# Mutating a minibinder against a Lactococcus dihydrolipoamide acyltransferase

The target was dihydrolipoamide acyltransferase from Lactococcus, possibly a single domain of it.

Target sequence: MTEIKLGTTFSVSTIVDESNIASTVGSGLLPIFATPMMIAQMEKAASELLAPFLEKGQTSVGIKIDVSHDKASPIGATITTTAKIIAVDRRQVDFEVISKDEKSLIGKGFHSRFIIDSQKFLEKLK

Starting binder: SKTVTATFAVTKSGGRITVKYSANASPLDDDDGDDDDDLDELLLQLIKHRIQFEKELIKALAKLNS

A model of the two together, with the target as the first chain:
């Protein structure tokens, strides 16, 4: 069993394009990076950061989001999002998350994930 | 049975969008801790709340950004 290390970070990046702007996603009318896509990237960074610590057959689900999206980013911008593990309590893992474009911070906050057995959970859906 | 409650808020002020979601369970009053049936029920409720959150987020943002 691998111990989850506090302070560990992981970053993911994407380029703002027609697939992830607010007008395409339906979260707004402008061709700027969509808030739901920023949150998805924050969760991607957190879930990928957590994955090496999990046992085979485990995954996680997001149970807390407390974030702000502070700046618009136009098509062509590169958005880099970093997650940091800040606390662990049994199956709950807490993260600090930060998103930036080339110029500045565009969003930040806190996120929590809950570790689950993906096979067992999928069987319960039936 | 165990009950998961959830809260959701999206606000916009001065161009800043704030998104808050929390699915809080009362598993801390669960004396038997590793009861598989209780944990499975908790997980199902967490996922149901998460799905509802994802639906409501898009609707709320569309209204705030219109």
């Amino acid at each position: 069993m691998t111990e989850i290390k506090l302070g560990t970070t992981f970053s993911v990046s994407t380029i703002v394009d027609e697939s992830n702007i607010a007008s395409t996603v339906g979260s707004g009318l402008l061709p700027i990076f969509a808030t739901p896509m920023m949150i998805a990237q924050m969760e991607k960074a957190a879930s990928e950061l957590l994955a090496p610590f999990l046992e085979k057959g485990q995954t996680s689900v997001g149970i807390k989001i407390d974030v702000s999206h502070d700046k618009a980013s136009p098509i062509g911008a590169t958005i880099t999002t970093t997650a940091k593990i800040i606390a662990v309590d049994r199956r709950q893992v807490d993260f600090e998350v930060i998103s930036k474009d080339e110029k500045s911070l565009i969003g930040k906050g806190f996120h929590s994930r809950f570790i689950i057995d993906s096979q067992k959970f999928l069987e319960k859906l039936k | 049975s165990k009950t998961v409650t959830a809260t959701f808020a999206v606000t916009k002020s001065g161009g800043r969008i704030t998104v808050k979601y929390s699915a809080n369970a009362s598993p801390l009053d669960d004396d038997d801790g590793d009861d598989d049936d209780d944990l499975d029920e908790l997980l199902l409720q967490l996922i149901k709340h998460r799905i509802q959150f994802e639906k409501e987020l898009i609707k709320a943002l569309a209204k705030l950004n219109s």

Every structure and every effect on binding described here was computed, not measured.

## Design 1: K20L and Y21F

On the binder's second strand, Lys20 lay against the target's Asp66, while Tyr21 packed on target Ile63 and shared a backbone hydrogen bond with Ile65. The prediction for K20L with Y21F was a probable impairment, so the starting binder remained the parent sequence.

Both new residues kept the old contacts, which leaves the loss unexplained. Removing a positive charge beside Asp66 may have mattered, as may losing the tyrosine hydroxyl.

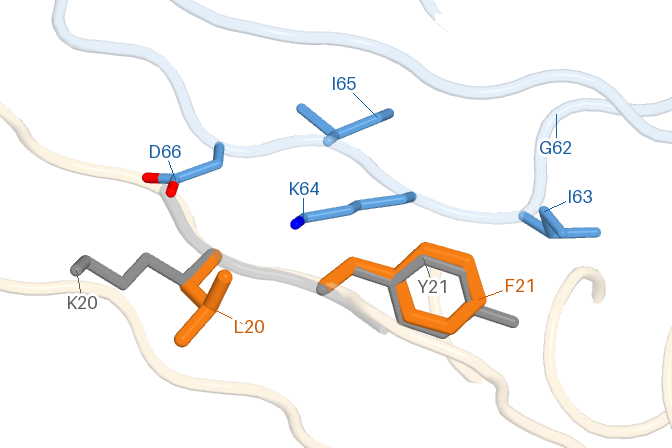
K20L and Y21F beside target Ile63, Ile65 and Asp66, with old side chains in gray, new ones in orange and target residues in blue. Throughout, dashed lines are the polar contacts of just the one model drawn; the text counts only contacts that most of the models share.

## Design 2: L61H and A62P

Near the end of the binder's helix, Leu61 rested on the target's Ser27, Thr35 and Pro36, and Ala62 grazed target Gly26 and Ser27. Under L61H and A62P, predicted binding was severely impaired, and both were discarded.

His61 barely reached Ser27, and Pro62 only brushed the target's loop. Histidine probably replaced leucine's hydrophobic packing poorly, and proline, which cannot donate a backbone hydrogen bond, may have distorted the helix.

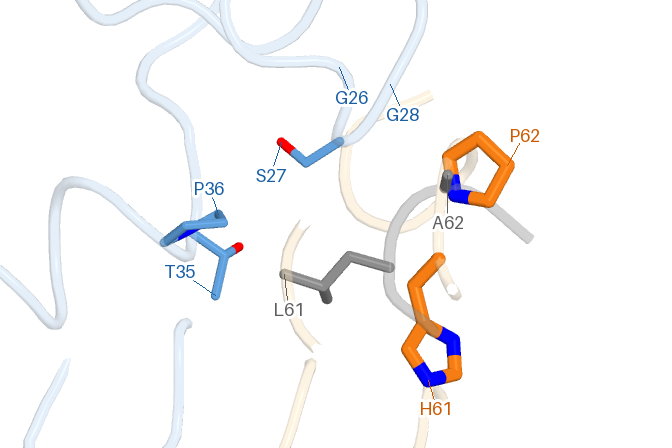
L61H and A62P near target Gly26, Ser27, Thr35 and Pro36.

## Design 3: Y21W and E54H

The binder's Tyr21 sat on the target strand at Ile63 and Ile65, whereas Glu54, in the helix, had no steady partner. Bearing Y21W and E54H, the binder was predicted to bind more strongly, and it became the parent sequence.

Trp21 kept the backbone bond and spread across target Gly62, Ile63 and Lys64, while His54 lightly touched target Glu43. The larger ring plausibly buried more surface, and removing a negative charge near Glu43 may also have helped.

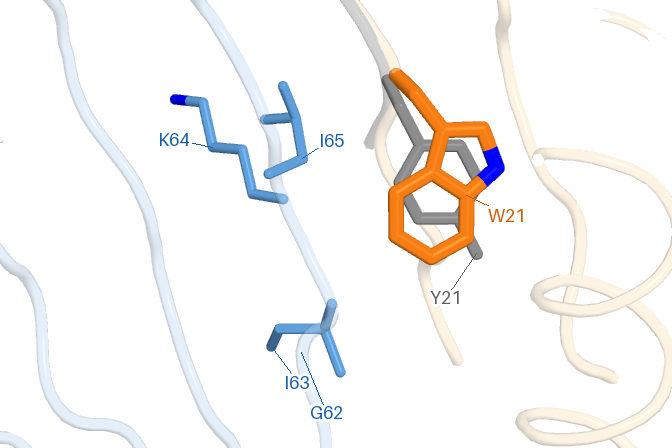
Y21W against target Gly62, Ile63, Lys64 and Ile65.

## Design 4: A25V and R50H

Ala25, on the binder's second strand, made no lasting contact. Its helical Arg50 formed a salt bridge with target Glu43, packed on Val61 and Gly62, and hydrogen-bonded to the Gly62 backbone. A25V with R50H seemed to enhance modelled affinity, and both joined the parent sequence.

Val25 now reached target Phe114, while His50 hydrogen-bonded to Glu43 and still packed on Gly62. The added hydrophobic contact, a better fit for the compact histidine, or both may explain the gain.

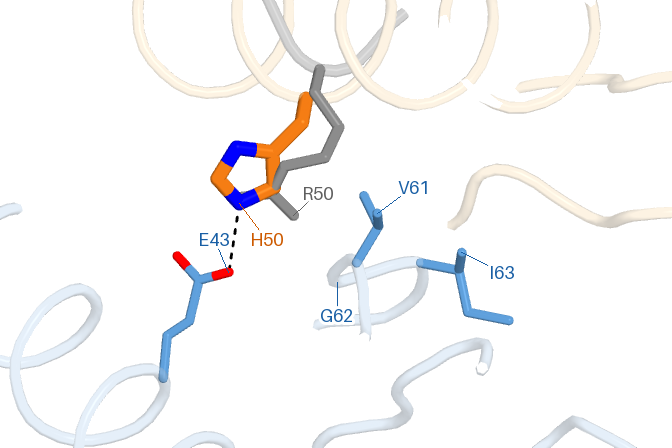
R50H beside target Glu43, Val61, Gly62 and Ile63.

## Design 5: D40F and L61I

In the binder's helix, Asp40 touched target Lys120, packed and hydrogen-bonded with Phe121, and made a salt bridge with Lys124. Leu61 covered target Ser27, Thr35 and Pro36. D40F with L61I was computed as a likely setback and was not kept.

Phe40 packed on target Phe121, Lys124 and Leu125 but gave up the polar bonds. Ile61 lost Pro36, as histidine had, suggesting that leucine's shape suits this spot.

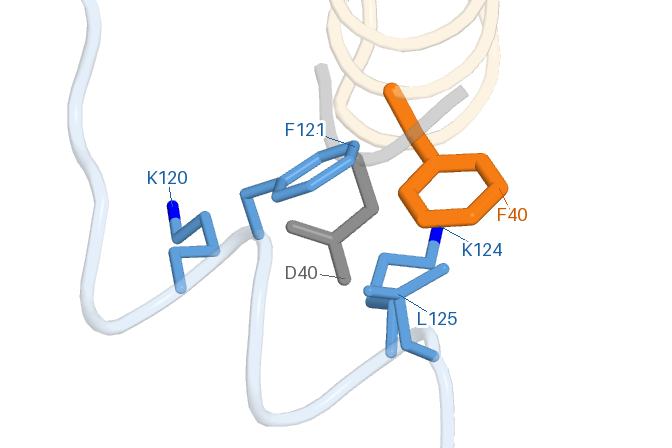
D40F among target Lys120, Phe121, Lys124 and Leu125.

## Design 6: D37E and I58V

Two helix residues changed: the binder's Asp37, which paired with target Lys120 and Lys124, and its Ile58, which lay on target Pro36. Predicted binding was preserved under D37E and I58V, and the parent sequence stayed.

Val58 still reached Pro36, but Glu37 had no steady contact. Those salt bridges may be worth little, as is common where charges are exposed to water.

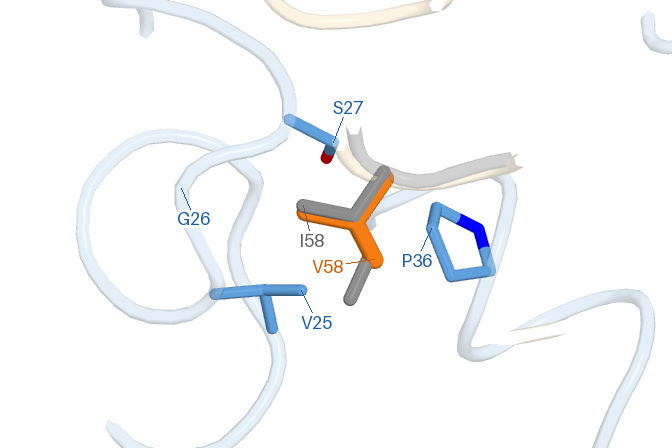
I58V near target Val25, Gly26, Ser27 and Pro36.

## Design 7: S22D and A62L

The binder's strand residue Ser22 touched target Lys64, and its helical Ala62 skimmed target Gly26 and Ser27. With S22D and A62L, the binder was expected to bind far less strongly, and both were dropped.

Asp22 stayed on Lys64, while Leu62 packed on target Ser27 and Gly28 and gained a backbone bond to Ser27. These added contacts do not explain the fall. Both replacements of Ala62 accompanied large losses, hinting that space beside this loop is tight.

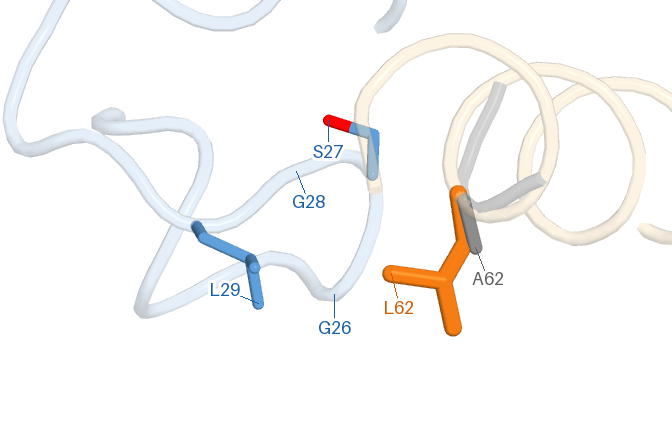
A62L against target Gly26, Ser27, Gly28 and Leu29.

## Design 8: D37E and D40V

The binder's Asp37 and Asp40 both engaged the target helix carrying Lys120, Phe121 and Lys124. D37E with D40V seemed to leave computed affinity intact, so the parent sequence was retained.

Glu37 barely met Lys124, and Val40 packed on all three target residues without polar bonds. Position 40 evidently did not require a charge, which points to phenylalanine's bulk or to L61I as the trouble in design 5.

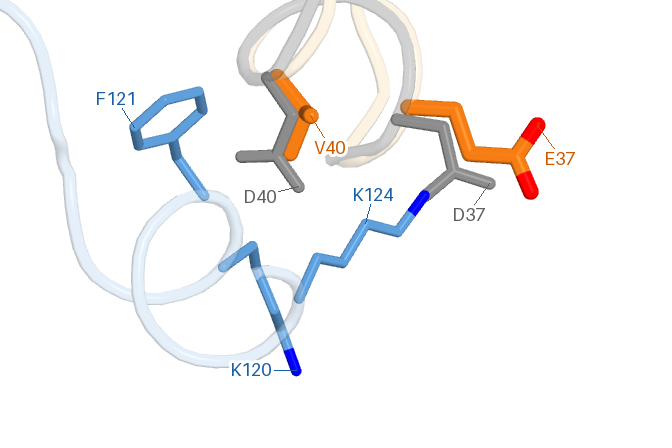
D40V and D37E facing target Lys120, Phe121 and Lys124.

## Design 9: T18L and D36E

Thr18, on the binder's strand, brushed target Val67 and Ser68, and its helical Asp36 made a salt bridge with target Lys120. The forecast for T18L with D36E was a probable wash, and neither was adopted.

Leu18 packed on Ser68, and Glu36 kept the salt bridge. Leucine on a small polar residue presumably added little, while glutamate did aspartate's job.

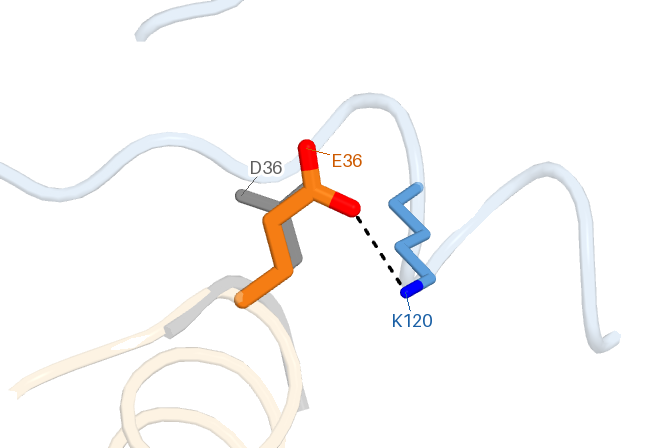
D36E beside target Lys120.

## Design 10: L28N and N65Q

In the binder's loop, Leu28 leaned on target Arg90. At the end of its helix, Asn65 hydrogen-bonded to the backbone of target Ser27. Modelled binding was impaired under L28N and N65Q, and both were set aside.

Asn28 lost Arg90, Gln65 only grazed the target loop, and the binder's Val25 left target Phe114. Leucine may suit arginine's long hydrocarbon stem, and glutamine may be too long to reproduce asparagine's bond.

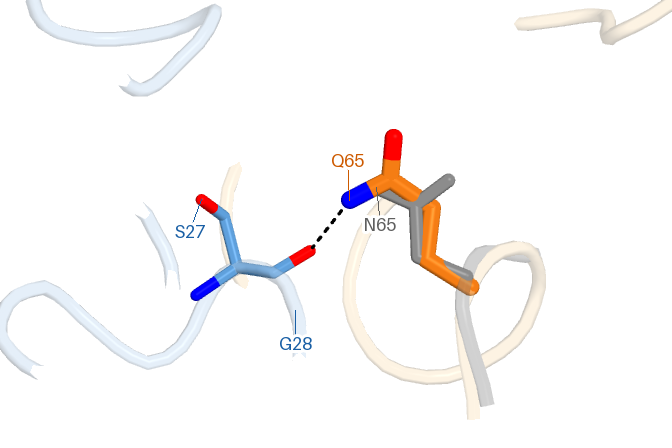
N65Q near target Ser27 and Gly28.

## Design 11: I17R and N65P

The binder's Ile17 paired, backbone to backbone, with target His69, and its Asn65 bonded to target Ser27. Carrying I17R and N65P, the binder was predicted to bind less strongly, so the parent sequence stood.

Arg17 kept the strand pairing and added a hydrogen bond to target Thr35, but Pro65 had no steady contact. Losing the Ser27 bond, as in design 10, is a plausible cause, though arginine could share the blame.

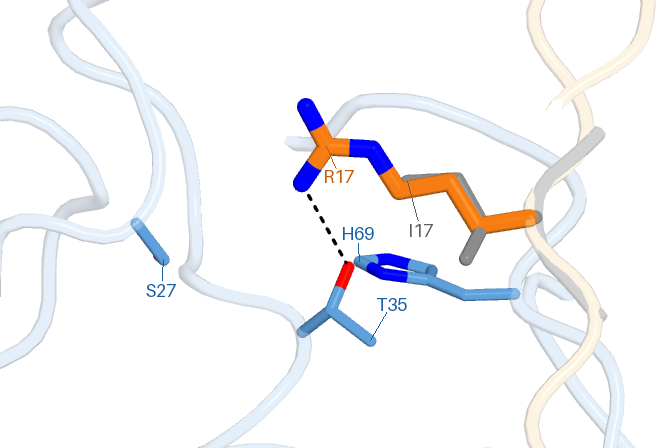
I17R near target Ser27, Thr35 and His69.

## Design 12: D37Y and L42F

Along the binder's helix, Asp37 paired with target Lys120 and Lys124, and Leu42 packed on target Phe114 and Ile116. D37Y with L42F appeared to diminish predicted affinity, and neither was carried forward.

Neither aromatic residue found a steady partner. Since designs with Glu37 had shed the same salt bridges at no apparent cost, the lost Leu42 packing is the likelier cause.

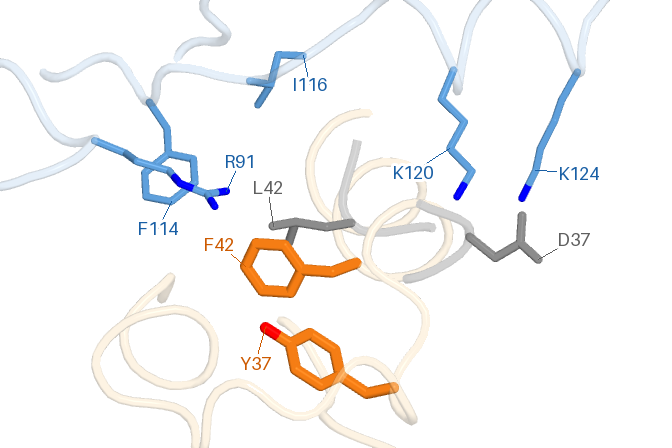
L42F and D37Y near target Phe114, Ile116, Lys120 and Lys124.

## Design 13: D36Q and L57F

The binder's helix held target Lys120 through Asp36 and target Pro36 through Leu57. D36Q with L57F came out as a probable impairment in the model and was rejected.

Phe57 spread over target Thr35, Pro36 and Ile39. Gln36 touched Lys120 without a salt bridge, and the binder's Asp37 and Asp40 also lost hold of that lysine. The missing charge may have loosened this end, or the larger ring may have shifted the helix.

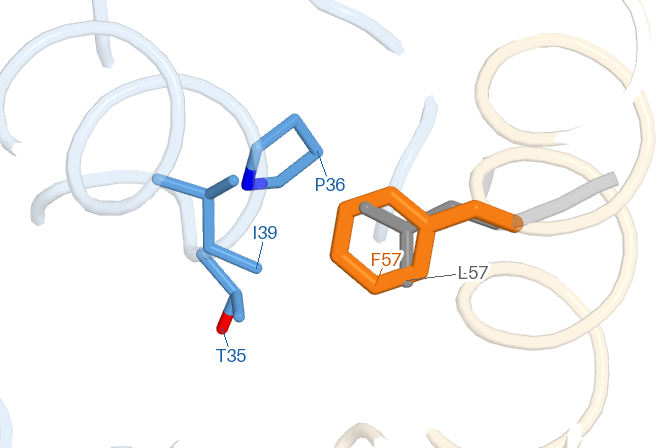
L57F against target Thr35, Pro36 and Ile39.

## Design 14: L46S and F53H

Midway along the binder's helix, Leu46 packed on target Val61 and Phe114, and Phe53 on target Ile65. Under L46S and F53H, computed binding was sharply impaired, and both were abandoned.

Ser46 barely touched target Ile63, and His53 made no steady contact. Placing polar side chains over this hydrophobic surface probably undermined the center of the interface.

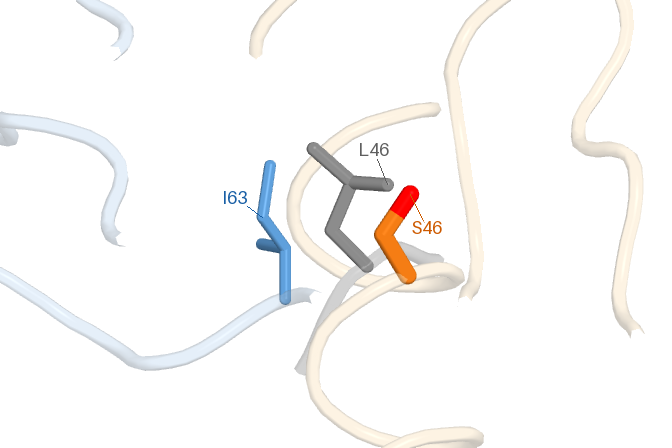
L46S near target Ile63, with the old binder laid onto the new pose.

## Design 15: D29L and D37E

The binder's loop residue Asp29 made a salt bridge with target Arg90, and its helical Asp37 paired with target Lys120 and Lys124. With D29L and D37E, the binder was expected to bind about as strongly as before, and the parent sequence was kept.

Leu29 packed on Arg90 and target Phe114, perhaps offsetting the lost salt bridge. Glu37 again had no steady partner.

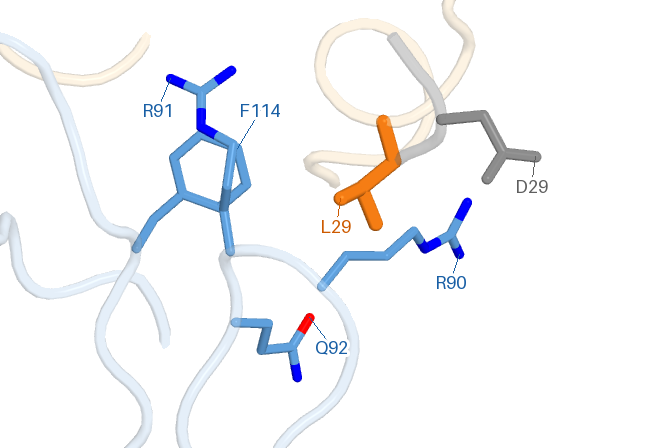
D29L near target Arg90, Arg91, Gln92 and Phe114.

## Design 16: K20L and L28Q

Lys20, on the binder's strand, lay on target Asp66, and Leu28, in its loop, on target Arg90. K20L with L28Q seemed to diminish modelled affinity, and both were left out.

Leu20 kept its contact, but Gln28 lost Arg90 and the binder's Val25 left target Phe114, echoing design 10. Leu28 may hold this loop in place. However, K20L also featured in the weaker design 1, so either mutation could be responsible.

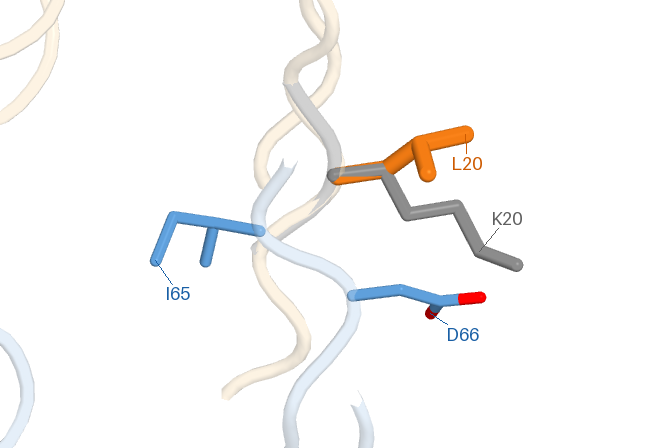
K20L beside target Ile65 and Asp66.

## What this target wants

The best binder was design 4, which carried Y21W, A25V, R50H and E54H. Its interface was predicted with confidence, and it was expected to bind better than the starting binder.

Final binder: SKTVTATFAVTKSGGRITVKWSANVSPLDDDDGDDDDDLDELLLQLIKHHIQFHKELIKALAKLNS

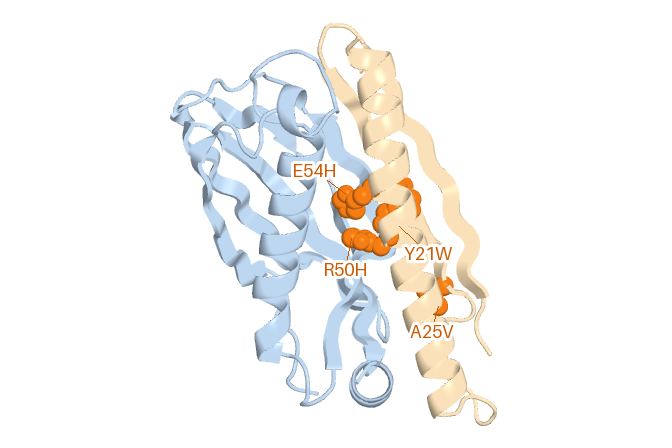
The final complex, with the target in pale blue, the binder in pale orange and the mutated side chains as orange spheres.

The predictions favor a binder strand whose positions 17, 19, 21 and 23 pair with the backbone of the target's Ile63 to His69, with tryptophan at 21 and valine at 25 reaching target Phe114. Alongside it, they favor a hydrophobic helix face: the binder's Leu42, Leu46 and Phe53 over target Val61, Ile65, Phe114 and Ile116, and its Leu61 on target Pro36.

Among polar contacts, they favor binder histidines at 50 and 54, both hydrogen-bonded to target Glu43 in the final model, an acid at 36 for target Lys120, and Asn65 for target Ser27. The binder's Lys20 and Leu28 look worth keeping, while its positions 29, 37 and 40 tolerated some losses of salt bridges.

Because mutations came in pairs, each preference is an inference. The predictions argue against polar residues at binder positions 28, 46, 53 and 61, phenylalanine at 42, and proline or leucine in place of Ala62.